The target is a topology modulation protein from Bacillales, or possibly one domain of it: MKRIMIIGSGGSGKSTLAKQLGKLLHLPVHHMDAIFWQPGWVAIEREQLVEETINIMKTDNWIIDGNYSASMEIRMQQADTIIFLHYRTIQCLYGIIKRRIQHRNKTRPDMGKDCKEKIDLEFFNWVRTFNKKKAPLIYQRLSKYKNKNILIFKNRKELNNFLKNLNHHRSVD

The starting binder is a 67-residue minibinder: DLSIEAYREMIRYLRADAREYARQLREYPGELSEEEKADKRQKIKDYLNYIKYIKKAIKKKKKRENQ

Predicted structure:
């Protein structure tokens, strides 16, 4: 596993997994959201995100987490491993709302209340509809890459078991 | 913290989804396997429980704003 892409709904923990694998496997981690969203919630051009993602994939070692459909096919072609966090909608919804209710330090004081709430509702609806609208398209794309190491995790227990086994194979006295 | 209006919008969306699952169970039972029926029943239950969770958050927010 040297070129890993991670996809899944918001609230599934893609970024956390990317960091964990980066540490375990000594691979550089790239979060597509951190590339796309610049300070002040200014998005770069979608074509620029595709270019930056392609530049990352010119190397032999990377972890890229993010959905961003415009480059998903290219990432599947270049990855040796494709990880899909396909959790139940309710698990993802608890993740994003629990974080919103508990969170107090990620508030953007200069963005205005209405803009912030609209973005949060749009994200909520994107997560709410992901398994109906996005997941089937992801499976359709994955069917073209059966020769790849495709890892689909349906819950956090399956993911944790995978990580546990991966860590045990690296233990040396 | 979300506004009370944002919480209410979330409830409206979740109720609509739950009602659609209930309609499918009621109107098209012959087109669903027993596993699909059980899955839709579980989704309805999960959404109703999640709505209760959001309603508790609304109640707590109203109490703070009145005190």
């Amino acid at each position: 596993m040297k070129r890993i892409m991670i996809i899944g709904s918001g609230g599934s923990g893609k970024s956390t997994l990317a960091k964990q694998l980066g540490k375990l496997l000594h691979l550089p981690v790239h979060h597509m959201d951190a590339i796309f969203w610049q300070p002040g919630w200014v998005a770069i051009e979608r074509e620029q995100l595709v270019e930056e993602t392609i530049n990352i994939m010119k190397t032999d070692n990377w972890i890229i987490d993010g959905n961003y459909s415009a480059s998903m096919e290219i990432r599947m072609q270049q990855a040796d491993t494709i990880i899909f966090l396909h959790y139940r909608t309710i698990q993802c919804l608890y993740g994003i709302i629990k974080r919103r209710i508990q969170h107090r330090n990620k508030t953007r004081p200069d963005m205005g209340k209405d803009c912030k709430e609209k973005i949060d509702l749009e994200f909520f609806n994107w997560v709410r509809t992901f398994n109906k609208k996005k997941a089937p398209l992801i499976y359709q794309r994955l069917s073209k890459y059966k020769n790849k190491n495709i890892l689909i995790f349906k819950n956090r227990k399956e993911l944790n078991n995978f990580l546990k086994n991966l860590n045990h194979h690296r233990s040396v006295d | 913290d979300l506004s009370i209006e944002a919480y209410r919008e979330m409830i409206r969306y979740l109720r609509a989804d739950a009602r659609e699952y209930a309609r499918q169970l009621r109107e098209y039972p012959g087109e669903l396997s027993e596993e699909e029926k059980a899955d839709k029943r579980q989704k309805i239950k999960d959404y109703l429980n999640y709505i209760k969770y959001i309603k508790k958050a609304i109640k707590k927010k109203k109490k703070r704003e009145n005190q």

The site is a largely helical surface. The target's Ile90, Leu93, Tyr94, Ile97, Leu121 and Phe124 form a hydrophobic patch, accompanied by the charged Arg88, Glu117, Asp120 and Arg128. The binder meets it with an N-terminal loop and two helices.

Nothing here was measured: both the structures and the outcomes are computed predictions. Each round changes the best design so far, which we call the parent sequence.

## Round 1: Tyr13Ala, Asp39Ala

Introduce Tyr13Ala and Asp39Ala and what you get is a steep decline in predicted binding. In the parent sequence, Tyr13 on helix 1 rests against the target's Asn125 and Arg128, while Asp39 on helix 2 forms a salt bridge with its Arg88. Alanine offers neither bulk nor charge, and the variant has no reliable placement. Either loss could be responsible.

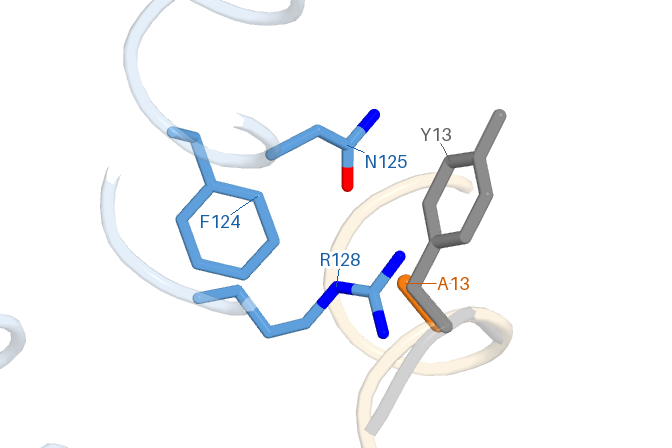
Tyr13Ala overlaid on the parent pose, with the old side chain gray, the new one orange, and the target's Phe124, Asn125 and Arg128 blue. Here and below, any dashes link polar atoms that lie close in one sampled model; the text counts only contacts that most of the models share.

## Round 2: Tyr13Gly, Asp17Asn, Asp46Gln

Here is the call for Tyr13Gly, Asp17Asn and Asp46Gln: predicted binding is sharply down. Asp17 on helix 1 pairs with the target's Arg128, and Asp46 on helix 2 with its Arg88. Neutral amides cannot make those salt bridges, and glycine removes a side chain while tending to loosen helices. All may contribute to the lack of a clear pose.

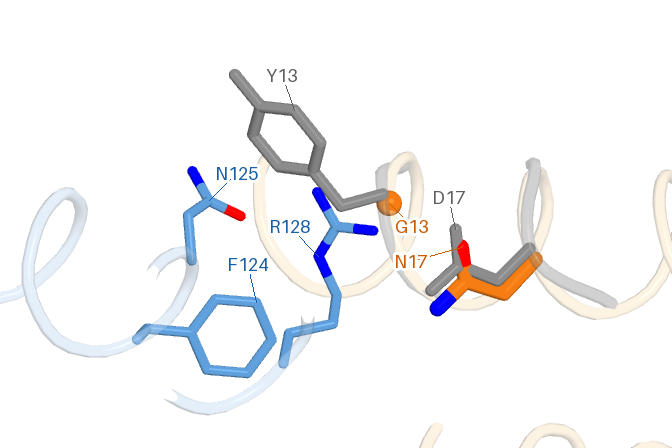
Tyr13Gly and Asp17Asn overlaid on the parent pose, near the target's Phe124, Asn125 and Arg128.

## Round 3: Leu14Val, Tyr50Arg, Ile54Leu

Versus the parent sequence, the Leu14Val, Tyr50Arg, Ile54Leu variant is predicted to be a much weaker binder. Tyr50 on helix 2 covers the target's Ile90, Leu93, Tyr94 and Ile97, an unwelcoming place for arginine's charge. Valine also shortens the side chain that reaches from helix 1 to the target's Phe124. Ile54 has no consistent contact to lose, and without a trustworthy pose the causes remain guesses.

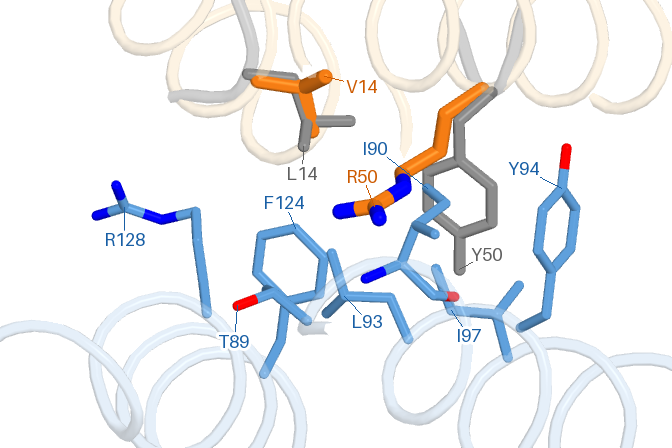
Tyr50Arg and Leu14Val overlaid on the parent pose, with the target's Ile90, Leu93, Tyr94, Ile97 and Phe124.

## Round 4: Asp39Tyr, Asn49Arg

With Asp39Tyr and Asn49Arg in place, the binder is predicted to fall far short of the parent sequence. Tyrosine cannot replace Asp39's salt bridge to the target's Arg88, and Asn49, which only grazes its Tyr94, becomes long and positive. No clear pose emerges, perhaps because helix 2 is now less suited to an arginine-bearing surface.

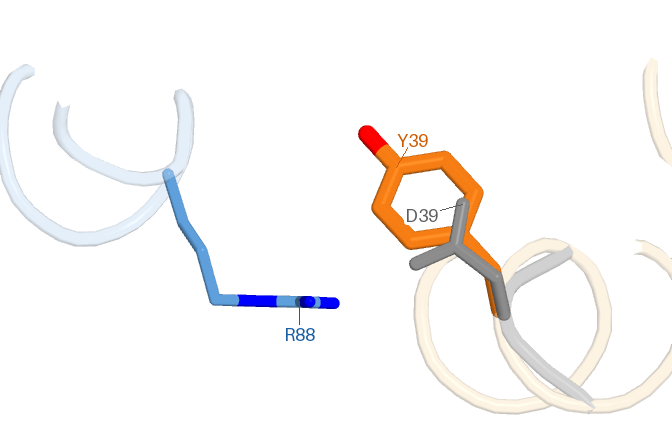
Asp39Tyr overlaid on the parent pose, beside the target's Arg88.

## Round 5: Tyr13Leu, Ala57Leu

After Tyr13Leu and Ala57Leu, the binder is predicted to bind more tightly. Leu13 keeps the contact with the target's Arg128 and trades Asn125 for Phe124, a natural partner for a greasy side chain. Leu57 on helix 2 makes no consistent contact, but leucine can support a fold, so it may share the credit. Both changes enter the parent sequence.

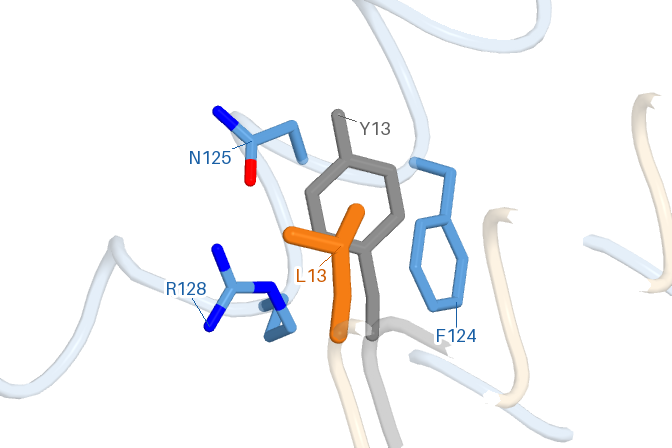
Tyr13Leu beside the target's Phe124, Asn125 and Arg128.

## Round 6: Glu9Leu, Tyr50Ala

Introduce Glu9Leu and Tyr50Ala and you get no real shift in predicted binding. On helix 1, Leu9 only brushes the target's Leu121, which Glu9 leans against. Ala50 gives up the target's Leu93, including a hydrogen bond to its backbone, but keeps Ile90 and Tyr94 and hydrogen-bonds to the latter through its own backbone.

Elsewhere, the binder's first two residues reach the target's Ile101 and Met10 reaches Ile97, while the Leu2 contact with Asp120 and the Asp39 salt bridge disappear. Gains and losses may cancel, and the parent sequence stays.

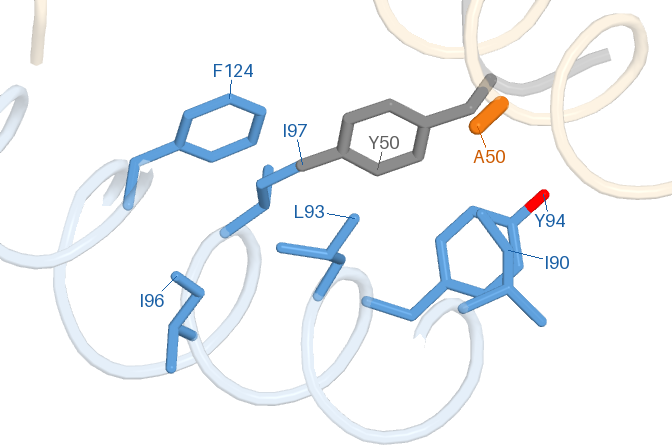
Tyr50Ala among the target's Ile90, Leu93, Tyr94 and Ile97.

## Round 7: Ser3Arg, Gln42His

Here is the call for Ser3Arg and Gln42His: predicted binding is far down, with no dependable pose. Ser3 in the loop hydrogen-bonds to the target's Glu117 through both backbone and side chain. Arginine complements the charge but may be too long for that close arrangement. Gln42 on helix 2 only skims the target's Arg88, so its part is unclear.

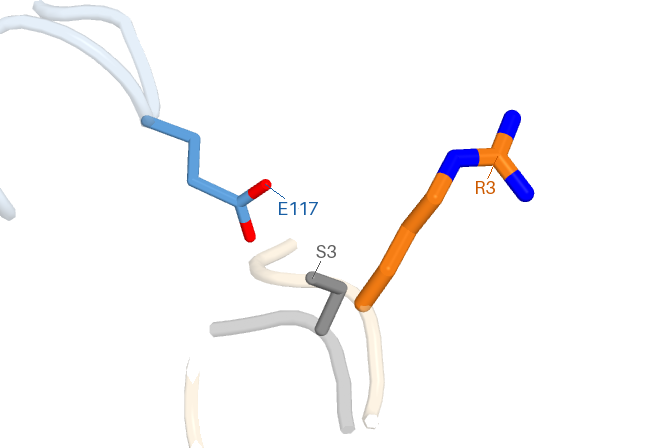
Ser3Arg overlaid on the parent pose, next to the target's Glu117.

## Round 8: Asp46Asn, Tyr50Phe

Versus the parent sequence, the Asp46Asn, Tyr50Phe variant is expected to bind far more weakly. Asp46, lying against the target's Ile90, loses its charge, and Tyr50 loses the hydroxyl available to bond with Leu93's backbone. Round 6 tolerated losing that bond, which casts some suspicion on Asn46, but there is no reliable pose to check.

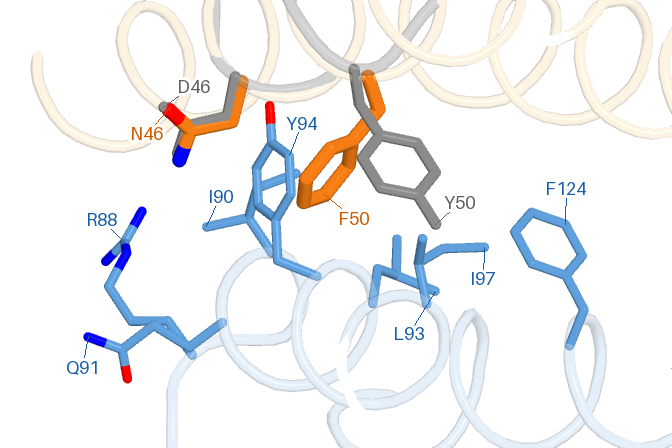
Tyr50Phe and Asp46Asn overlaid on the parent pose, near the target's Arg88, Ile90, Leu93 and Tyr94.

## Round 9: Ala6Pro, Leu14Ile, Tyr47Thr

With Ala6Pro, Leu14Ile and Tyr47Thr in place, the binder is predicted to underperform the parent sequence badly. It also docks differently. Position 6 moves from the fringe of the target's Glu117 and Leu121 onto Tyr94, Ile97, Lys98 and Ile101. Ile14 still meets the target's Phe124, while Thr47 on helix 2 loses tyrosine's light contacts with Thr89, Ile90 and Leu93. Proline may disturb helix 1, though nothing isolates it.

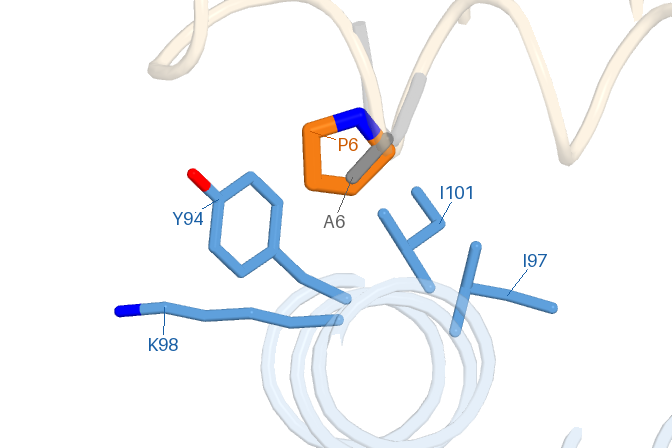
Ala6Pro with the parent binder overlaid on the new pose, by the target's Tyr94, Ile97, Lys98 and Ile101.

## Round 10: Glu9Asp, Tyr47Arg, Tyr53Trp

After Glu9Asp, Tyr47Arg and Tyr53Trp, the binder is expected to bind much more loosely. Aspartate shortens the reach toward the target's Leu121, and Arg47 brings positive charge near its Ile90, Leu93 and Arg128. Tryptophan enlarges a helix 2 ring that rests on the target's Tyr94 and Ile97. With the placement uncertain, these effects cannot be separated.

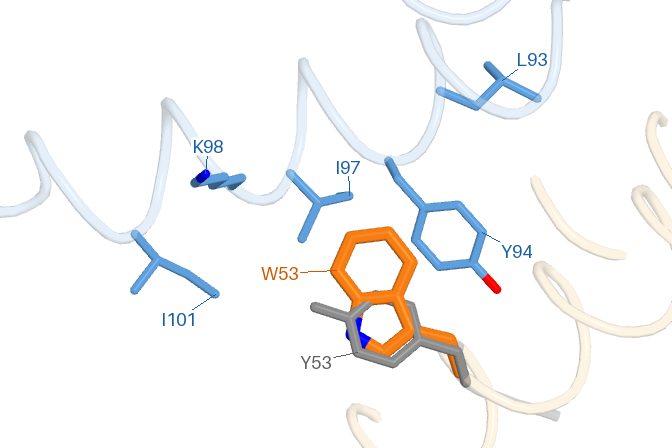
Tyr53Trp overlaid on the parent pose, near the target's Tyr94, Ile97, Lys98 and Ile101.

## Round 11: Ala6Gln, Tyr47Leu, Tyr50Phe

Introduce Ala6Gln, Tyr47Leu and Tyr50Phe and the result is a large drop in predicted binding. The pose changes: Gln6 lands on the target's Tyr94, and Phe50 keeps Leu93 but swaps Ile90 and Tyr94 for Phe124. Leu47 has no lasting contact. As in round 9, positions 6 and 47 change together, hinting that their light contacts may help orient the binder.

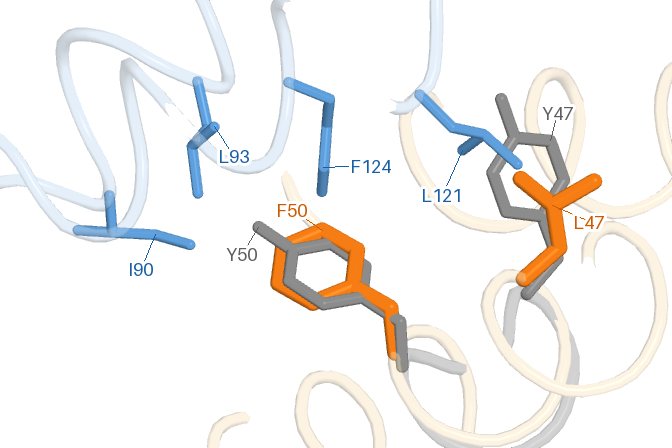
Tyr50Phe and Tyr47Leu with the parent binder overlaid on the new pose, near the target's Ile90, Leu93, Leu121 and Phe124.

## Round 12: Asp1Pro, Met10Lys

Here is the call for Asp1Pro and Met10Lys: predicted binding is down heavily. Met10 on helix 1 sits against the target's Phe124, where lysine would risk burying a charge. That seems a likelier reason for the unresolved pose than losing Asp1's glancing contact with the target's Arg100.

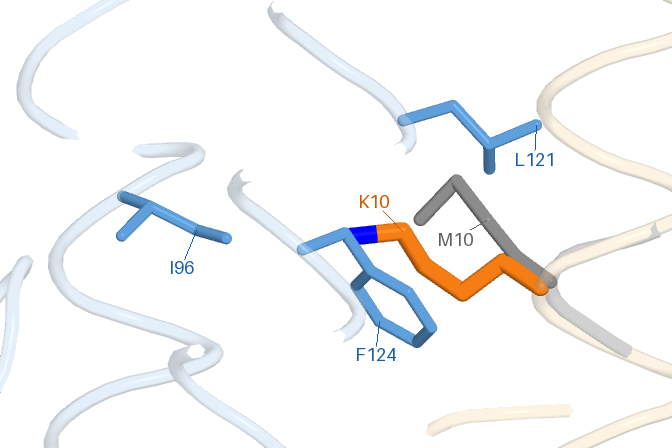
Met10Lys overlaid on the parent pose, by the target's Ile96, Leu121 and Phe124.

## Round 13: Leu2Ile, Tyr50Lys

Versus the parent sequence, the Leu2Ile, Tyr50Lys variant is modelled as much the weaker binder, and it finds no convincing pose. Isoleucine modestly reshapes the loop residue touching the target's Asp120. Lysine, like arginine in round 3, puts a charge over the target's Ile90, Leu93 and Tyr94, plausibly the greater cost.

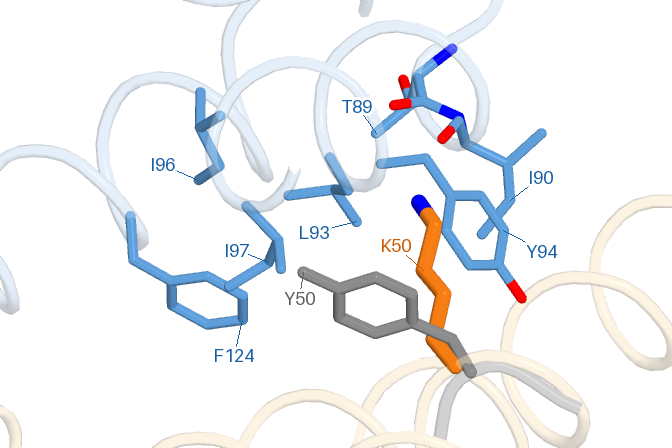
Tyr50Lys overlaid on the parent pose, among the target's Ile90, Leu93, Tyr94 and Ile97.

## Round 14: Leu2Tyr, Ser3Gln

With Leu2Tyr and Ser3Gln in place, the binder is predicted to trail the parent sequence by a wide margin. A ring replaces leucine beside the target's Asp120, and a longer side chain replaces the serine bonded to its Glu117. The pose is again uncertain, consistent with position 3 needing something short, although neither change is tested alone.

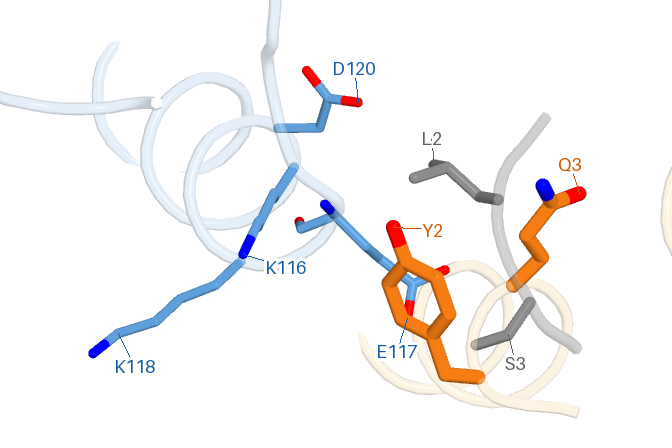
Ser3Gln and Leu2Tyr overlaid on the parent pose, near the target's Glu117 and Asp120.

## Round 15: Ala6Gln, Leu13Ile

After Ala6Gln and Leu13Ile, the binder is predicted to bind far less tightly and has no clear placement. Isoleucine branches closer to the backbone than leucine and may fit less well against the target's Phe124 and Arg128. Glutamine could also crowd its Glu117 and Leu121, which Ala6 just brushes.

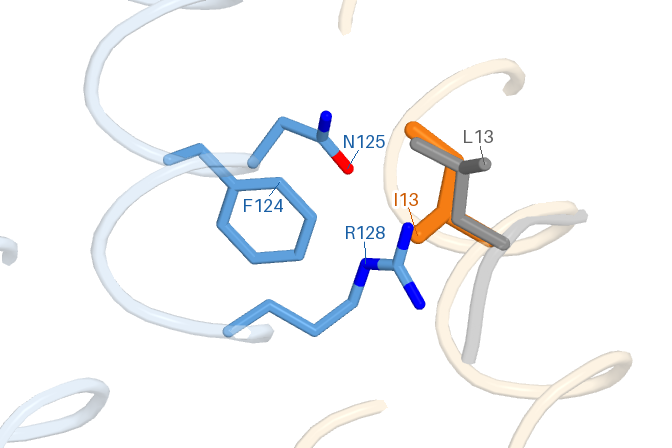
Leu13Ile overlaid on the parent pose, with the target's Phe124, Asn125 and Arg128.

## Round 16: Leu13Asn, Asp46Lys

Introduce Leu13Asn and Asp46Lys and predicted binding falls steeply. Asparagine puts a polar group where leucine meets the target's Phe124, and lysine reverses the charge beside its Ile90, near Arg88. Either mismatch could explain why no credible pose appears.

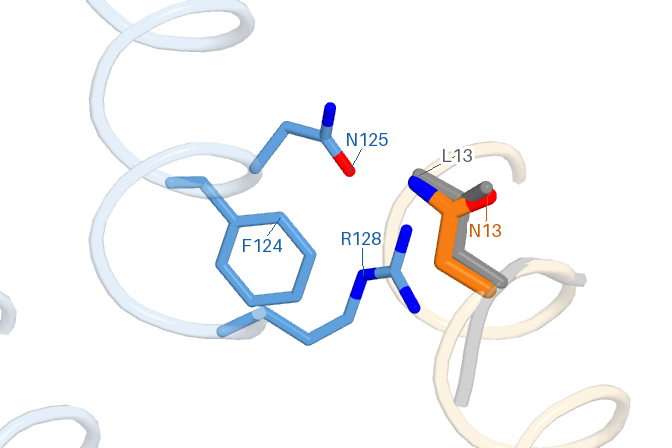
Leu13Asn overlaid on the parent pose, facing the target's Phe124, Asn125 and Arg128.

## Round 17: Ala18Ile, Tyr50Leu

Here is the call for Ala18Ile and Tyr50Leu: predicted binding is up. Leu50 keeps the contacts with the target's Ile90, Leu93 and Tyr94 without tyrosine's hydrogen bond. The smaller side chain may let helix 2 settle differently, since Ile54 now meets the target's Ile97 in place of Tyr53, and Leu57 reaches Ile101. Ile18 on helix 1 makes no regular contact but could help indirectly. Both changes join the parent sequence.

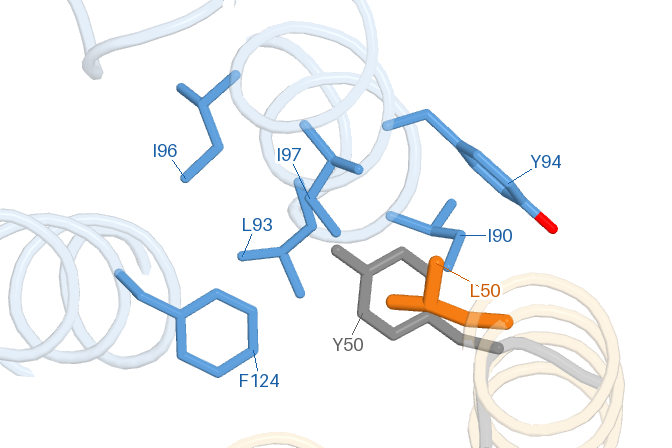
Tyr50Leu against the target's Ile90, Leu93, Tyr94 and Ile97.

## Round 18: Tyr53Asn, Leu57Val

Versus the parent sequence, the Tyr53Asn, Leu57Val variant is expected to be a far weaker binder. Both changes shrink helix 2 side chains, those covering the target's Tyr94 and Ile101 respectively. The lost hydrophobic surface may be why the binder cannot be placed with confidence.

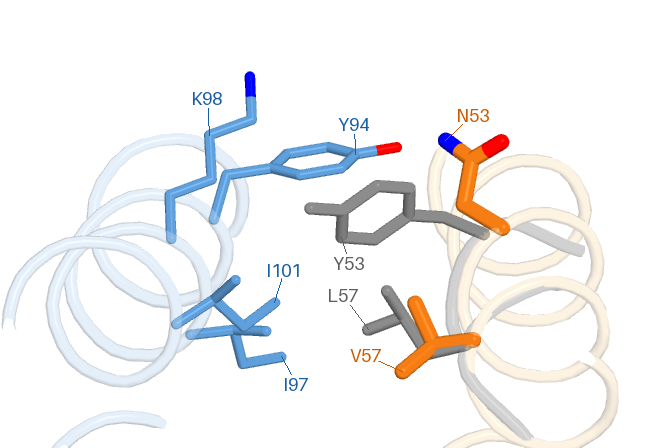
Tyr53Asn and Leu57Val overlaid on the parent pose, by the target's Tyr94, Ile97, Lys98 and Ile101.

## Round 19: Leu2Tyr, Gln42Arg, Tyr53Trp

With Leu2Tyr, Gln42Arg and Tyr53Trp in place, the binder is predicted to outbind the parent sequence. Tyr2 keeps the target's Asp120 and adds Ile97 and Arg100. Trp53's broader ring extends from the target's Tyr94 across Ile97, Lys98 and Ile101. Arg42 lies against the target's Arg88 despite their like charges, and the binder's Arg64 comes similarly close to Arg104.

The wider coverage plausibly outweighs any repulsion, and all three changes are kept. Tyr2 and Trp53 both appeared in much poorer variants earlier, so their partner changes or the parent sequence evidently matter.

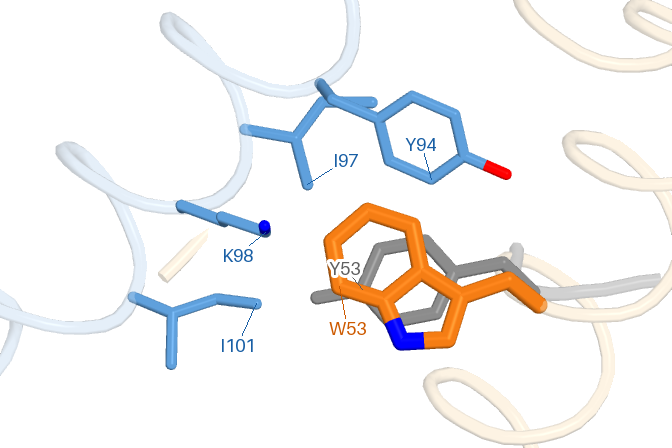
Tyr53Trp alongside the target's Tyr94, Ile97, Lys98 and Ile101.

## What the target wants

The best design carries Leu2Tyr, Tyr13Leu, Ala18Ile, Gln42Arg, Tyr50Leu, Tyr53Trp and Ala57Leu. Its modelled interface is confident, and it is predicted to bind far better than the starting binder.

Its sequence is: DYSIEAYREMIRLLRADIREYARQLREYPGELSEEEKADKRRKIKDYLNLIKWIKKLIKKKKKRENQ

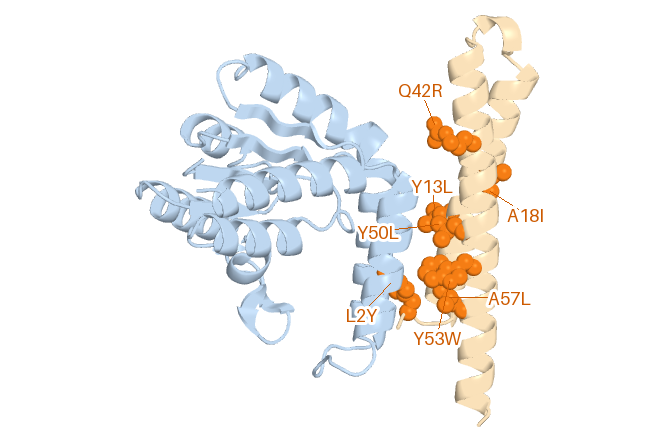
The final complex, with the target pale blue, the binder pale orange, and side chains that differ from the start as orange spheres.

The predictions favor broad hydrophobic coverage from both helices. On helix 1, Met10, Leu13 and Leu14 gather around the target's Phe124. On helix 2, Tyr47 and Leu50 cover its Ile90 and Leu93, while Trp53, Ile54 and Leu57 continue along Tyr94, Ile97 and Ile101. Position 50 does well with leucine and can tolerate alanine, and position 53 suits a large ring.

Around that core, they favor acidic binder residues at 17 and 46 for the target's Arg128 and Arg88, a small hydrogen-bonding serine at 3 for Glu117, and tyrosine at 2 to reach Ile97 and Arg100.

They argue against positive charge at binder positions 10, 46, 47 and 50, tiny or polar replacements at 13, shrinking 53 and 57 together, and replacing Ala6 with proline or glutamine. Because every change came with others, these preferences are inferences from combinations.